# Designing a nanobody against an acyl carrier protein

The starting design is a 118-residue nanobody directed at an acyl carrier protein from Betaproteobacteria. All structures and binding effects here are computed, and none has been tested experimentally.

Target: MDILTVIRDFLHDRLEIDPATIQPETTLAELQIDSLMLVELIFECEDKFHVTFERDTPAPKNIGELVVIVEEFIAESKKTEQT

Starting nanobody: QVQLVESGGGLVQAGGSLRLSCAASGSSFIFEVMGWYRQAPGKQRDFLAVINSGGSTRYADSVKGRFTISRDNAKNTAYLQMNSLKVEDTAVYYCAAAEGYFSGESYWGQGTQVTVSS

Folding the sequences together gives this model.
Amino acid sequence: MDILTVIRDFLHDRLEIDPATIQPETTLAELQIDSLMLVELIFECEDKFHVTFERDTPAPKNIGELVVIVEEFIAESKKTEQT
Amino acid sequence: QVQLVESGGGLVQAGGSLRLSCAASGSSFIFEVMGWYRQAPGKQRDFLAVINSGGSTRYADSVKGRFTISRDNAKNTAYLQMNSLKVEDTAVYYCAAAEGYFSGESYWGQGTQVTVSS
């Protein structure tokens, strides 16, 4: 799963941001991404990957840091118990 | 232990309205974000709306103008007012809550069924 593509699709779909402007060095501030939108993205990732993240990390400054954080959450997340 | 419990689901005719509630139990803190999602049979879970502790909101385009999210911080409860309901709104509706965006935990409710008949 390509997390950068997931984030680009989310931002394009939710904010109509041109995916070409979303690079690893692009800051969250220059995209005007606020905390509400970051939690919306986290919820979407939890659903897409069927996990619940346990979070304890500093807020990322740019898209590249966000990608790394999401990849780490997925790698270390606990699976939701099956039905 | 924190639990989110959705209520207010049921059967409603197309064009009608329902108000969903999501009450948090076992929490002594106010969630930074609460939100609503839904899942129709055989489909992925869809985003509907989110609200932060200060009352700022975001909505999916498909429900903007028809659905309104709100919250009561004193009751640690979120609401989803659904107007002008359509048959395609039929789904299980899930509440979600987050303590913070990069600290704390996320919680999901078990869902409440909403069925819209023509």

Numbering runs sequentially along each chain, without an antibody scheme. The nanobody lies across a helical face of the target. Its Val33 and Val50, with framework residues Tyr37 and Trp108, cover a hydrophobic patch formed by target Leu36, Val39 and Phe43. Its CDR3 loop follows the target loop around Arg55.

Each round edits the reference, meaning the best nanobody so far, and is compared with it.

## Round 1

Problem: What do p.Ser56Arg in CDR2 and p.Ala98Arg, p.Tyr101Glu and p.Glu105Arg in CDR3 do?

Solution: They are predicted to be helpful and enter the reference. Arg56 gains a salt bridge to target Asp34, and Arg105 turns a like-charge encounter with target Glu54 into another. Arg98 extends alanine's contact with target Phe43 to Val39 and Ile42, while Glu101 keeps tyrosine's contacts with target Ser35 and Val39. Better charge matching on this acidic surface may contribute, though no edit is isolated.

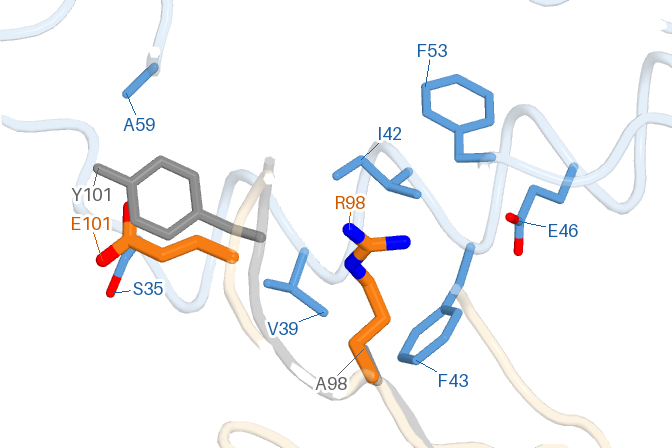
Edits p.Tyr101Glu and p.Ala98Arg near target Ser35, Val39, Ile42 and Phe43, with old side chains gray, new ones orange and target residues blue. Dashes in these pictures mark polar contacts in a single prediction; the discussion ignores those that don't recur across predictions.

## Round 2

Problem: How do p.Arg58Lys in CDR2 and p.Arg105Gln in CDR3 fare?

Solution: The calculation disfavors them, so the reference stands. Arg58 paired with target Glu40, whereas Lys58 pairs with target Glu46, suggesting that the nanobody has moved. Neutral Gln105 loses the bridge to target Glu54, and framework Arg45 loses its bridge to target Asp47.

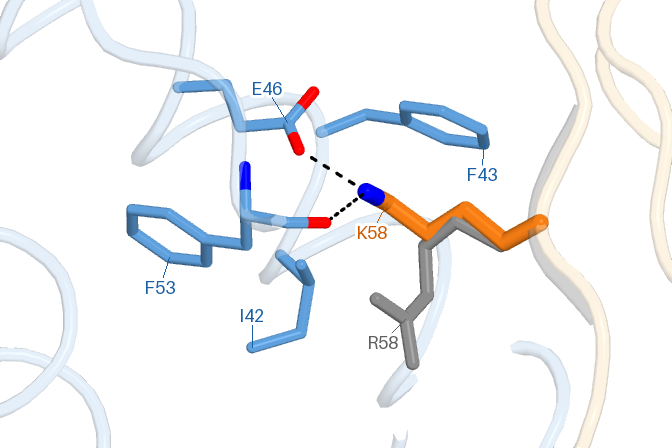
Edit p.Arg58Lys, overlaid in the variant's pose, with target Ile42, Phe43, Glu46 and Phe53.

## Round 3

Problem: What follows from p.Ile51Val in CDR2 with p.Phe102Tyr, p.Ser103Asn and p.Ser106Asn in CDR3?

Solution: This variant is much less likely to bind, by the model, and is dropped. It has no reliable pose, so only the old contacts offer clues. Phe102 lay against target Leu38 and Ile42, where a hydroxyl may fit poorly, and Ser106 hydrogen-bonded to target Glu46. Ile51 and Ser103 only grazed the target.

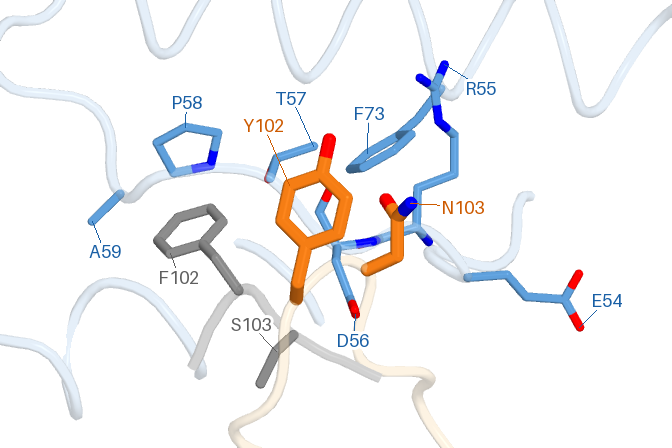
Edits p.Phe102Tyr and p.Ser103Asn, overlaid on the reference pose, along target Glu54 to Ala59.

## Round 4

Problem: What about p.Ile51Met, p.Arg58Trp, p.Glu101Tyr and p.Ser106Leu?

Solution: The set is predicted to be very harmful and is discarded. The model cannot place it with confidence. Tryptophan cannot reproduce Arg58's salt bridge to target Glu40, nor leucine Ser106's hydrogen bond to target Glu46, but the cause remains uncertain.

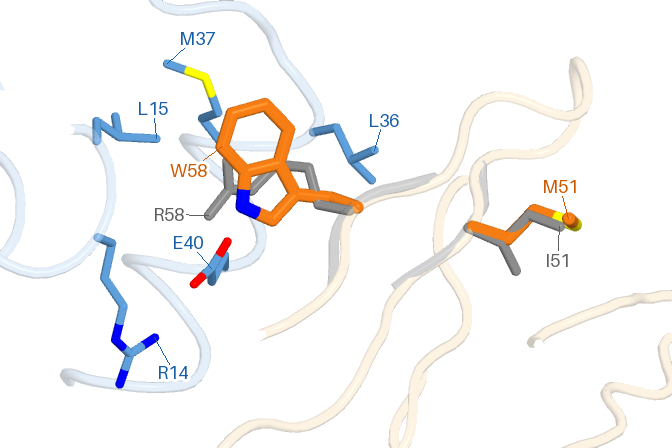
Edits p.Arg58Trp and p.Ile51Met, overlaid on the reference pose, near target Arg14, Leu36, Met37 and Glu40.

## Round 5

Problem: How does the nanobody respond to p.Arg58Asp and p.Phe102Pro?

Solution: The calculation strongly favors the pair, and both are carried forward. Asp58 gives up arginine's bridge to target Glu40 for one to target Arg14, despite now having a like charge near Glu40. Pro102 keeps the contact with target Leu38 but loses phenylalanine's wider packing and backbone hydrogen bond to target Thr57. Proline may compensate by stiffening CDR3. Elsewhere, nanobody Glu101 gains a hydrogen bond to the backbone of target Leu36.

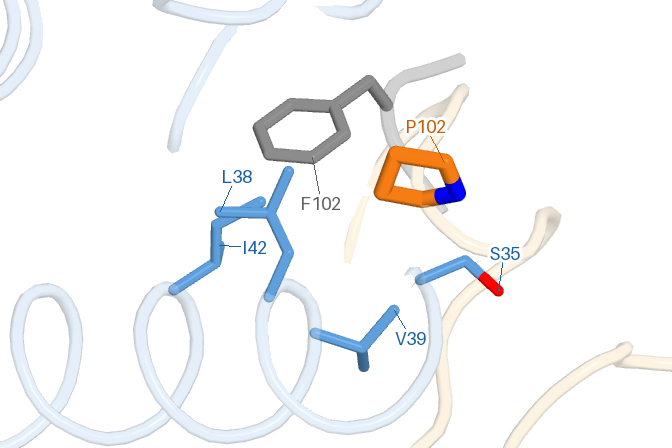
Edit p.Phe102Pro, overlaid in the variant's pose, with target Ser35, Leu38, Val39 and Ile42.

## Round 6

Problem: What is the effect of p.Val33Leu in CDR1 with p.Val50Pro, p.Arg98Gly and p.Ser106Asp?

Solution: Binding becomes far less likely in the model, and the reference stays. No dependable pose emerges. Val33, Val50 and Arg98 all covered the target's hydrophobic patch, so its packing is plausibly disrupted. Asp106 would also put negative charge beside target Glu46.

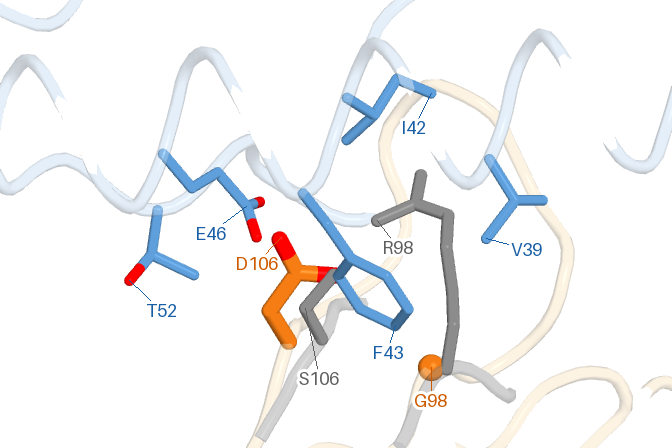
Edits p.Ser106Asp and p.Arg98Gly, overlaid on the reference pose, near target Val39, Ile42, Phe43 and Glu46.

## Round 7

Problem: What happens with p.Asp58Tyr and the CDR3 edit p.Tyr107Ile?

Solution: They are heavily disfavored by the calculation and left behind. The nanobody docks differently, with Tyr58 against the target loop from Arg55 to Thr57 and the bridge to target Arg14 gone. Ile107 lacks the hydroxyl of Tyr107, which hydrogen-bonded to target Arg55, and finds no lasting contact.

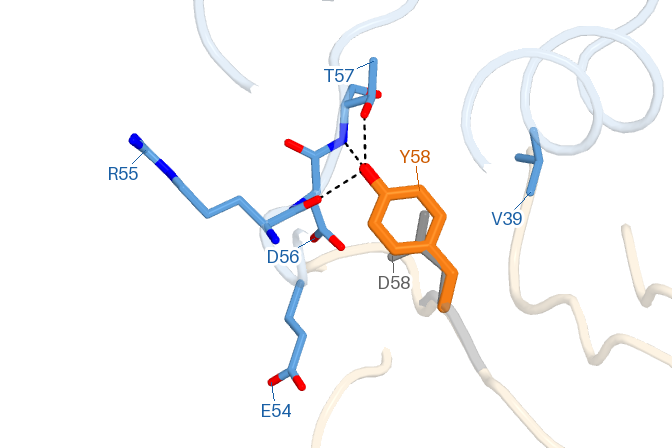
Edit p.Asp58Tyr, overlaid in the variant's pose, with target Val39, Arg55, Asp56 and Thr57.

## Round 8

Problem: How does CDR3 take p.Ala97Tyr, p.Arg98Val, p.Glu101Tyr and p.Gly104Trp?

Solution: The prediction is that they do great harm, so none is kept. The pose shifts as Trp104 reaches target Leu38, Ile42 and Ala59, beyond glycine's range. Val98 no longer touches target Ile42, Tyr101 loses glutamate's hydrogen bonds to target Ser35 and Leu36, and Tyr97 has no stable partner. The added bulk may displace the loop.

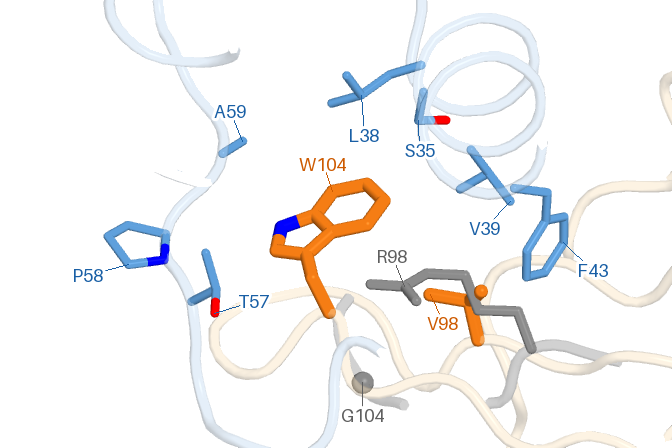
Edits p.Gly104Trp and p.Arg98Val near target Leu38, Val39, Phe43 and Ala59.

## Round 9

Problem: What do p.Gly104Tyr and p.Arg105Ser bring?

Solution: By the model, they make binding much less likely and are set aside. The pose is unresolved. Gly104 skimmed target Glu54 and Arg55, where a ring may crowd the loops, and serine lacks the reach with which Arg105 touched target Thr52 and Arg55.

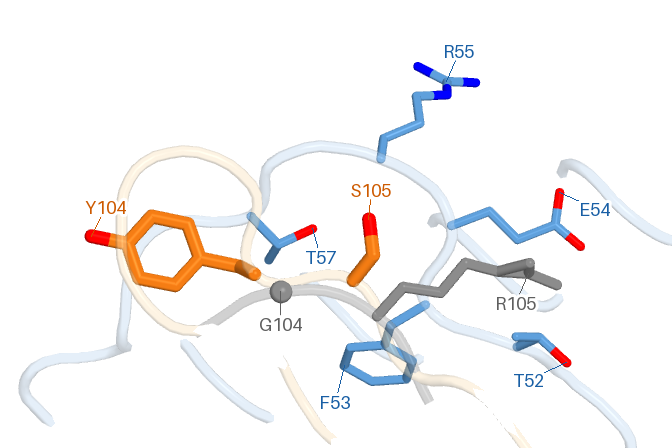
Edits p.Arg105Ser and p.Gly104Tyr along target Thr52 to Arg55.

## Round 10

Problem: What comes of p.Arg56Ser and the CDR3 edit p.Glu99Ala?

Solution: They are predicted to be harmless, but bring no gain, so the reference is unchanged. Ser56 loses the salt bridge to target Asp34, and Ala99 loses the one to target Arg55. These bridges seem dispensable here, perhaps because water competes for exposed charges.

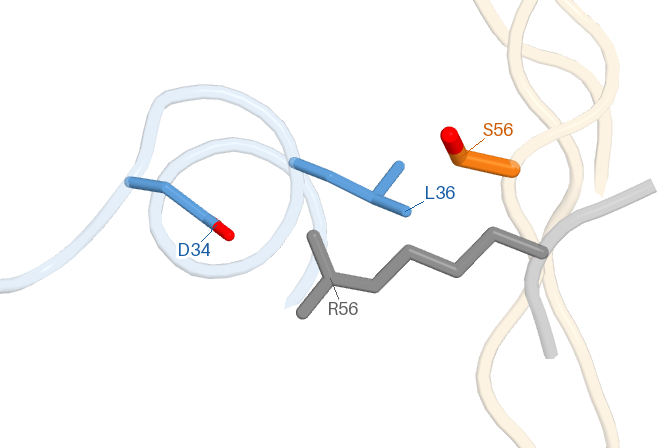
Edit p.Arg56Ser beside target Asp34 and Leu36.

## Round 11

Problem: How do p.Glu99Ala, p.Pro102His, p.Arg105Gln and p.Ser106Asn perform together?

Solution: The calculation strongly disfavors them, and they are dropped. No trustworthy pose is found. Since Ala99 was tolerated in round 10, suspicion falls on the others, which alter contacts with target Leu38 (Pro102), Thr52 and Arg55 (Arg105), and Phe43 and Glu46 (Ser106).

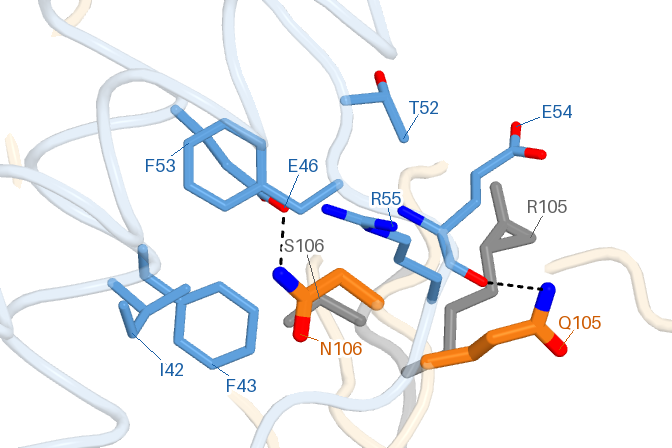
Edits p.Ser106Asn and p.Arg105Gln near target Phe43, Glu46, Thr52 and Arg55.

## Round 12

Problem: What is the result of p.Pro102Met with p.Gly104Trp?

Solution: This pair is predicted to be very harmful and is not retained. Met102 trades target Leu38 for Ala59, while Trp104 reaches in among target Ile42, Phe53, Leu66 and Ile69. Meanwhile, nanobody Val50 loses target Phe43, and nanobody Tyr37 loses target Asp47. The new hydrophobic packing apparently comes at the expense of the existing fit.

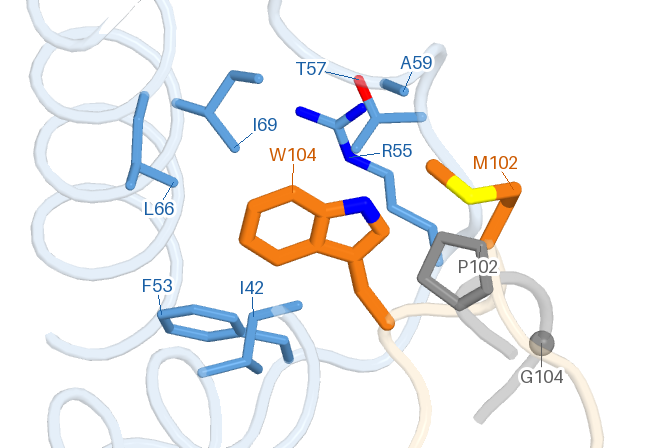
Edits p.Gly104Trp and p.Pro102Met, overlaid in the variant's pose, with target Ile42, Phe53, Ala59 and Leu66.

## Round 13

Problem: Where do p.Asp58Tyr and p.Ser106Gly lead?

Solution: The model finds this nanobody far less likely to bind, leaving the reference in place. Its placement is uncertain. The edits remove both the charge that paired with target Arg14 and the hydroxyl that bonded to target Glu46, and either loss could matter.

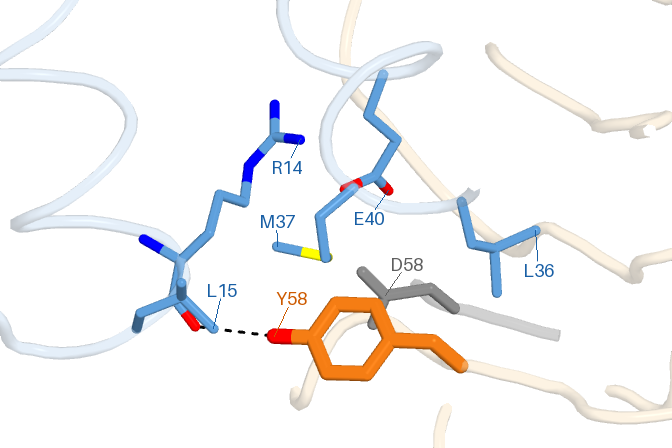
Edit p.Asp58Tyr near target Arg14, Leu36, Met37 and Glu40.

## Round 14

Problem: What changes with p.Ser53Thr in CDR2 and p.Glu99Asp in CDR3?

Solution: The edits are predicted to be helpful and join the reference. Position 53 has no steady target contact before or after, and the shorter Asp99 loses the bridge to target Arg55. Nanobody Arg105 gains contact with target Asp56, but the contacts do not really explain the improvement.

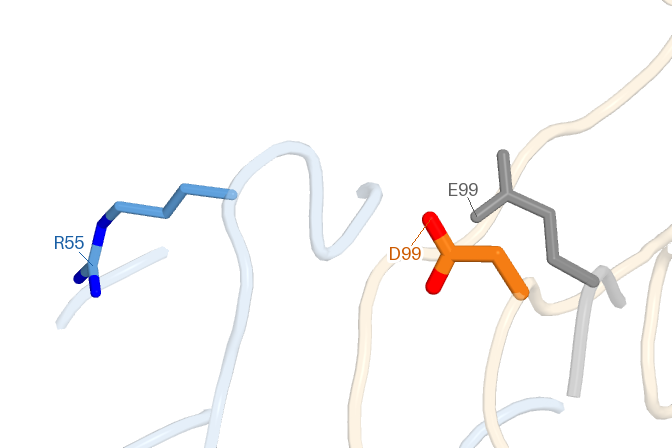
Edit p.Glu99Asp with target Arg55.

## Round 15

Problem: What do the reversions p.Asp58Arg and p.Glu101Tyr do?

Solution: Both are discarded, as the calculation heavily disfavors the pair. In a different pose, Arg58 lies on target Phe43, away from aspartate's partner, target Arg14. Tyr101 merely brushes Arg14, losing glutamate's hydrogen bonds to target Ser35 and Leu36. Those polar contacts may help orient the nanobody.

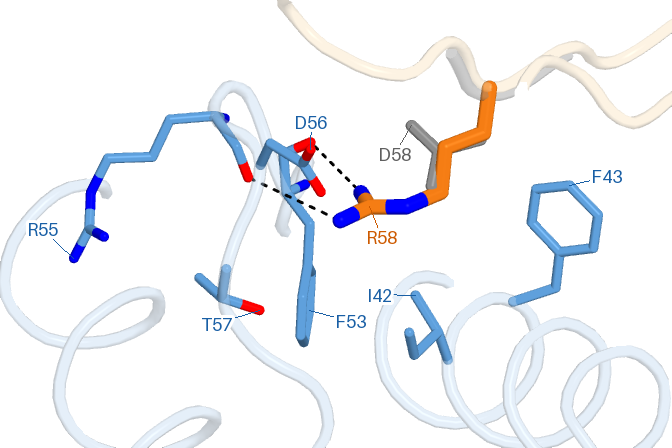
Edit p.Asp58Arg, overlaid in the variant's pose, with target Phe43, Phe53 and Arg55.

## Round 16

Problem: How do p.Arg56Ser, p.Arg98Val, p.Glu101Tyr and p.Pro102Phe fare?

Solution: They are predicted to be very harmful, so the reference holds. Phe102 packs more widely than proline, reaching target Leu66 and Ile69. However, Ser56 gives up the bridge to target Asp34, Val98 loses target Ile42, and Tyr101 keeps the hydrogen bond to target Ser35 but not to Leu36. Nanobody Gly104 also loses its bond to target Asp56, suggesting that CDR3 sits less well.

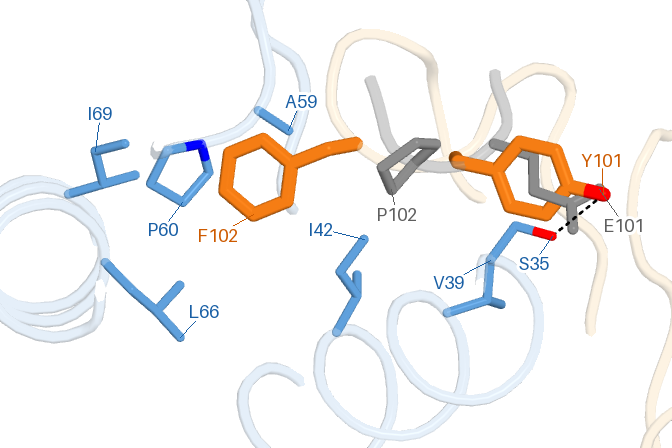
Edits p.Pro102Phe and p.Glu101Tyr near target Ser35, Val39, Ile42 and Leu66.

## The final design and what the target wants

The best design comes from round 14 and carries the edits of rounds 1, 5 and 14. It has a confidently modelled interface and is predicted to be far more likely to bind than the start.

Final nanobody: QVQLVESGGGLVQAGGSLRLSCAASGSSFIFEVMGWYRQAPGKQRDFLAVINTGGRTDYADSVKGRFTISRDNAKNTAYLQMNSLKVEDTAVYYCAARDGEPSGRSYWGQGTQVTVSS

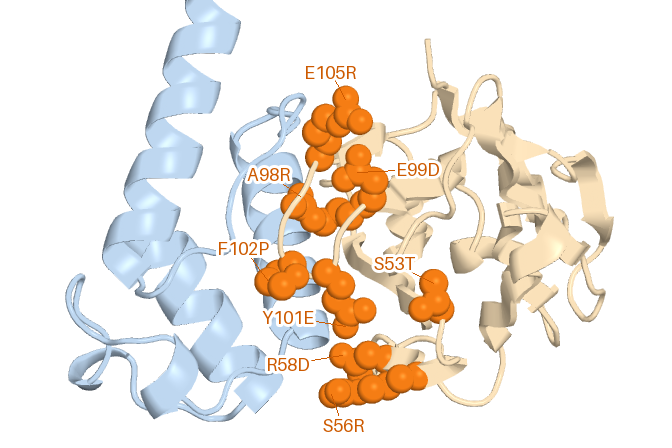
The final complex, with the target pale blue, the nanobody pale orange and side chains that differ from the start as orange spheres.

Because edits came in groups, preferences at single positions are inferences. The predictions favor covering target Leu36, Val39, Ile42 and Phe43 with the nanobody's compact Val33 and Val50, aromatic Tyr37 and Trp108, and long Arg98. Around that patch, they favor acidic Asp58 facing target Arg14, basic Arg45 facing target Asp47, and Glu101 hydrogen-bonding to target Ser35 and the Leu36 backbone.

In CDR3, they favor Pro102 against target Leu38, unobstructive Gly104 and long Arg105 along the target loop, and small, polar Ser106 at target Glu46. The salt bridges from nanobody positions 56 and 99 appear optional. The calculations argue against replacing Ser106, restoring Tyr101, or putting aromatic rings at nanobody positions 58 and 104, even when a ring gains hydrophobic contacts.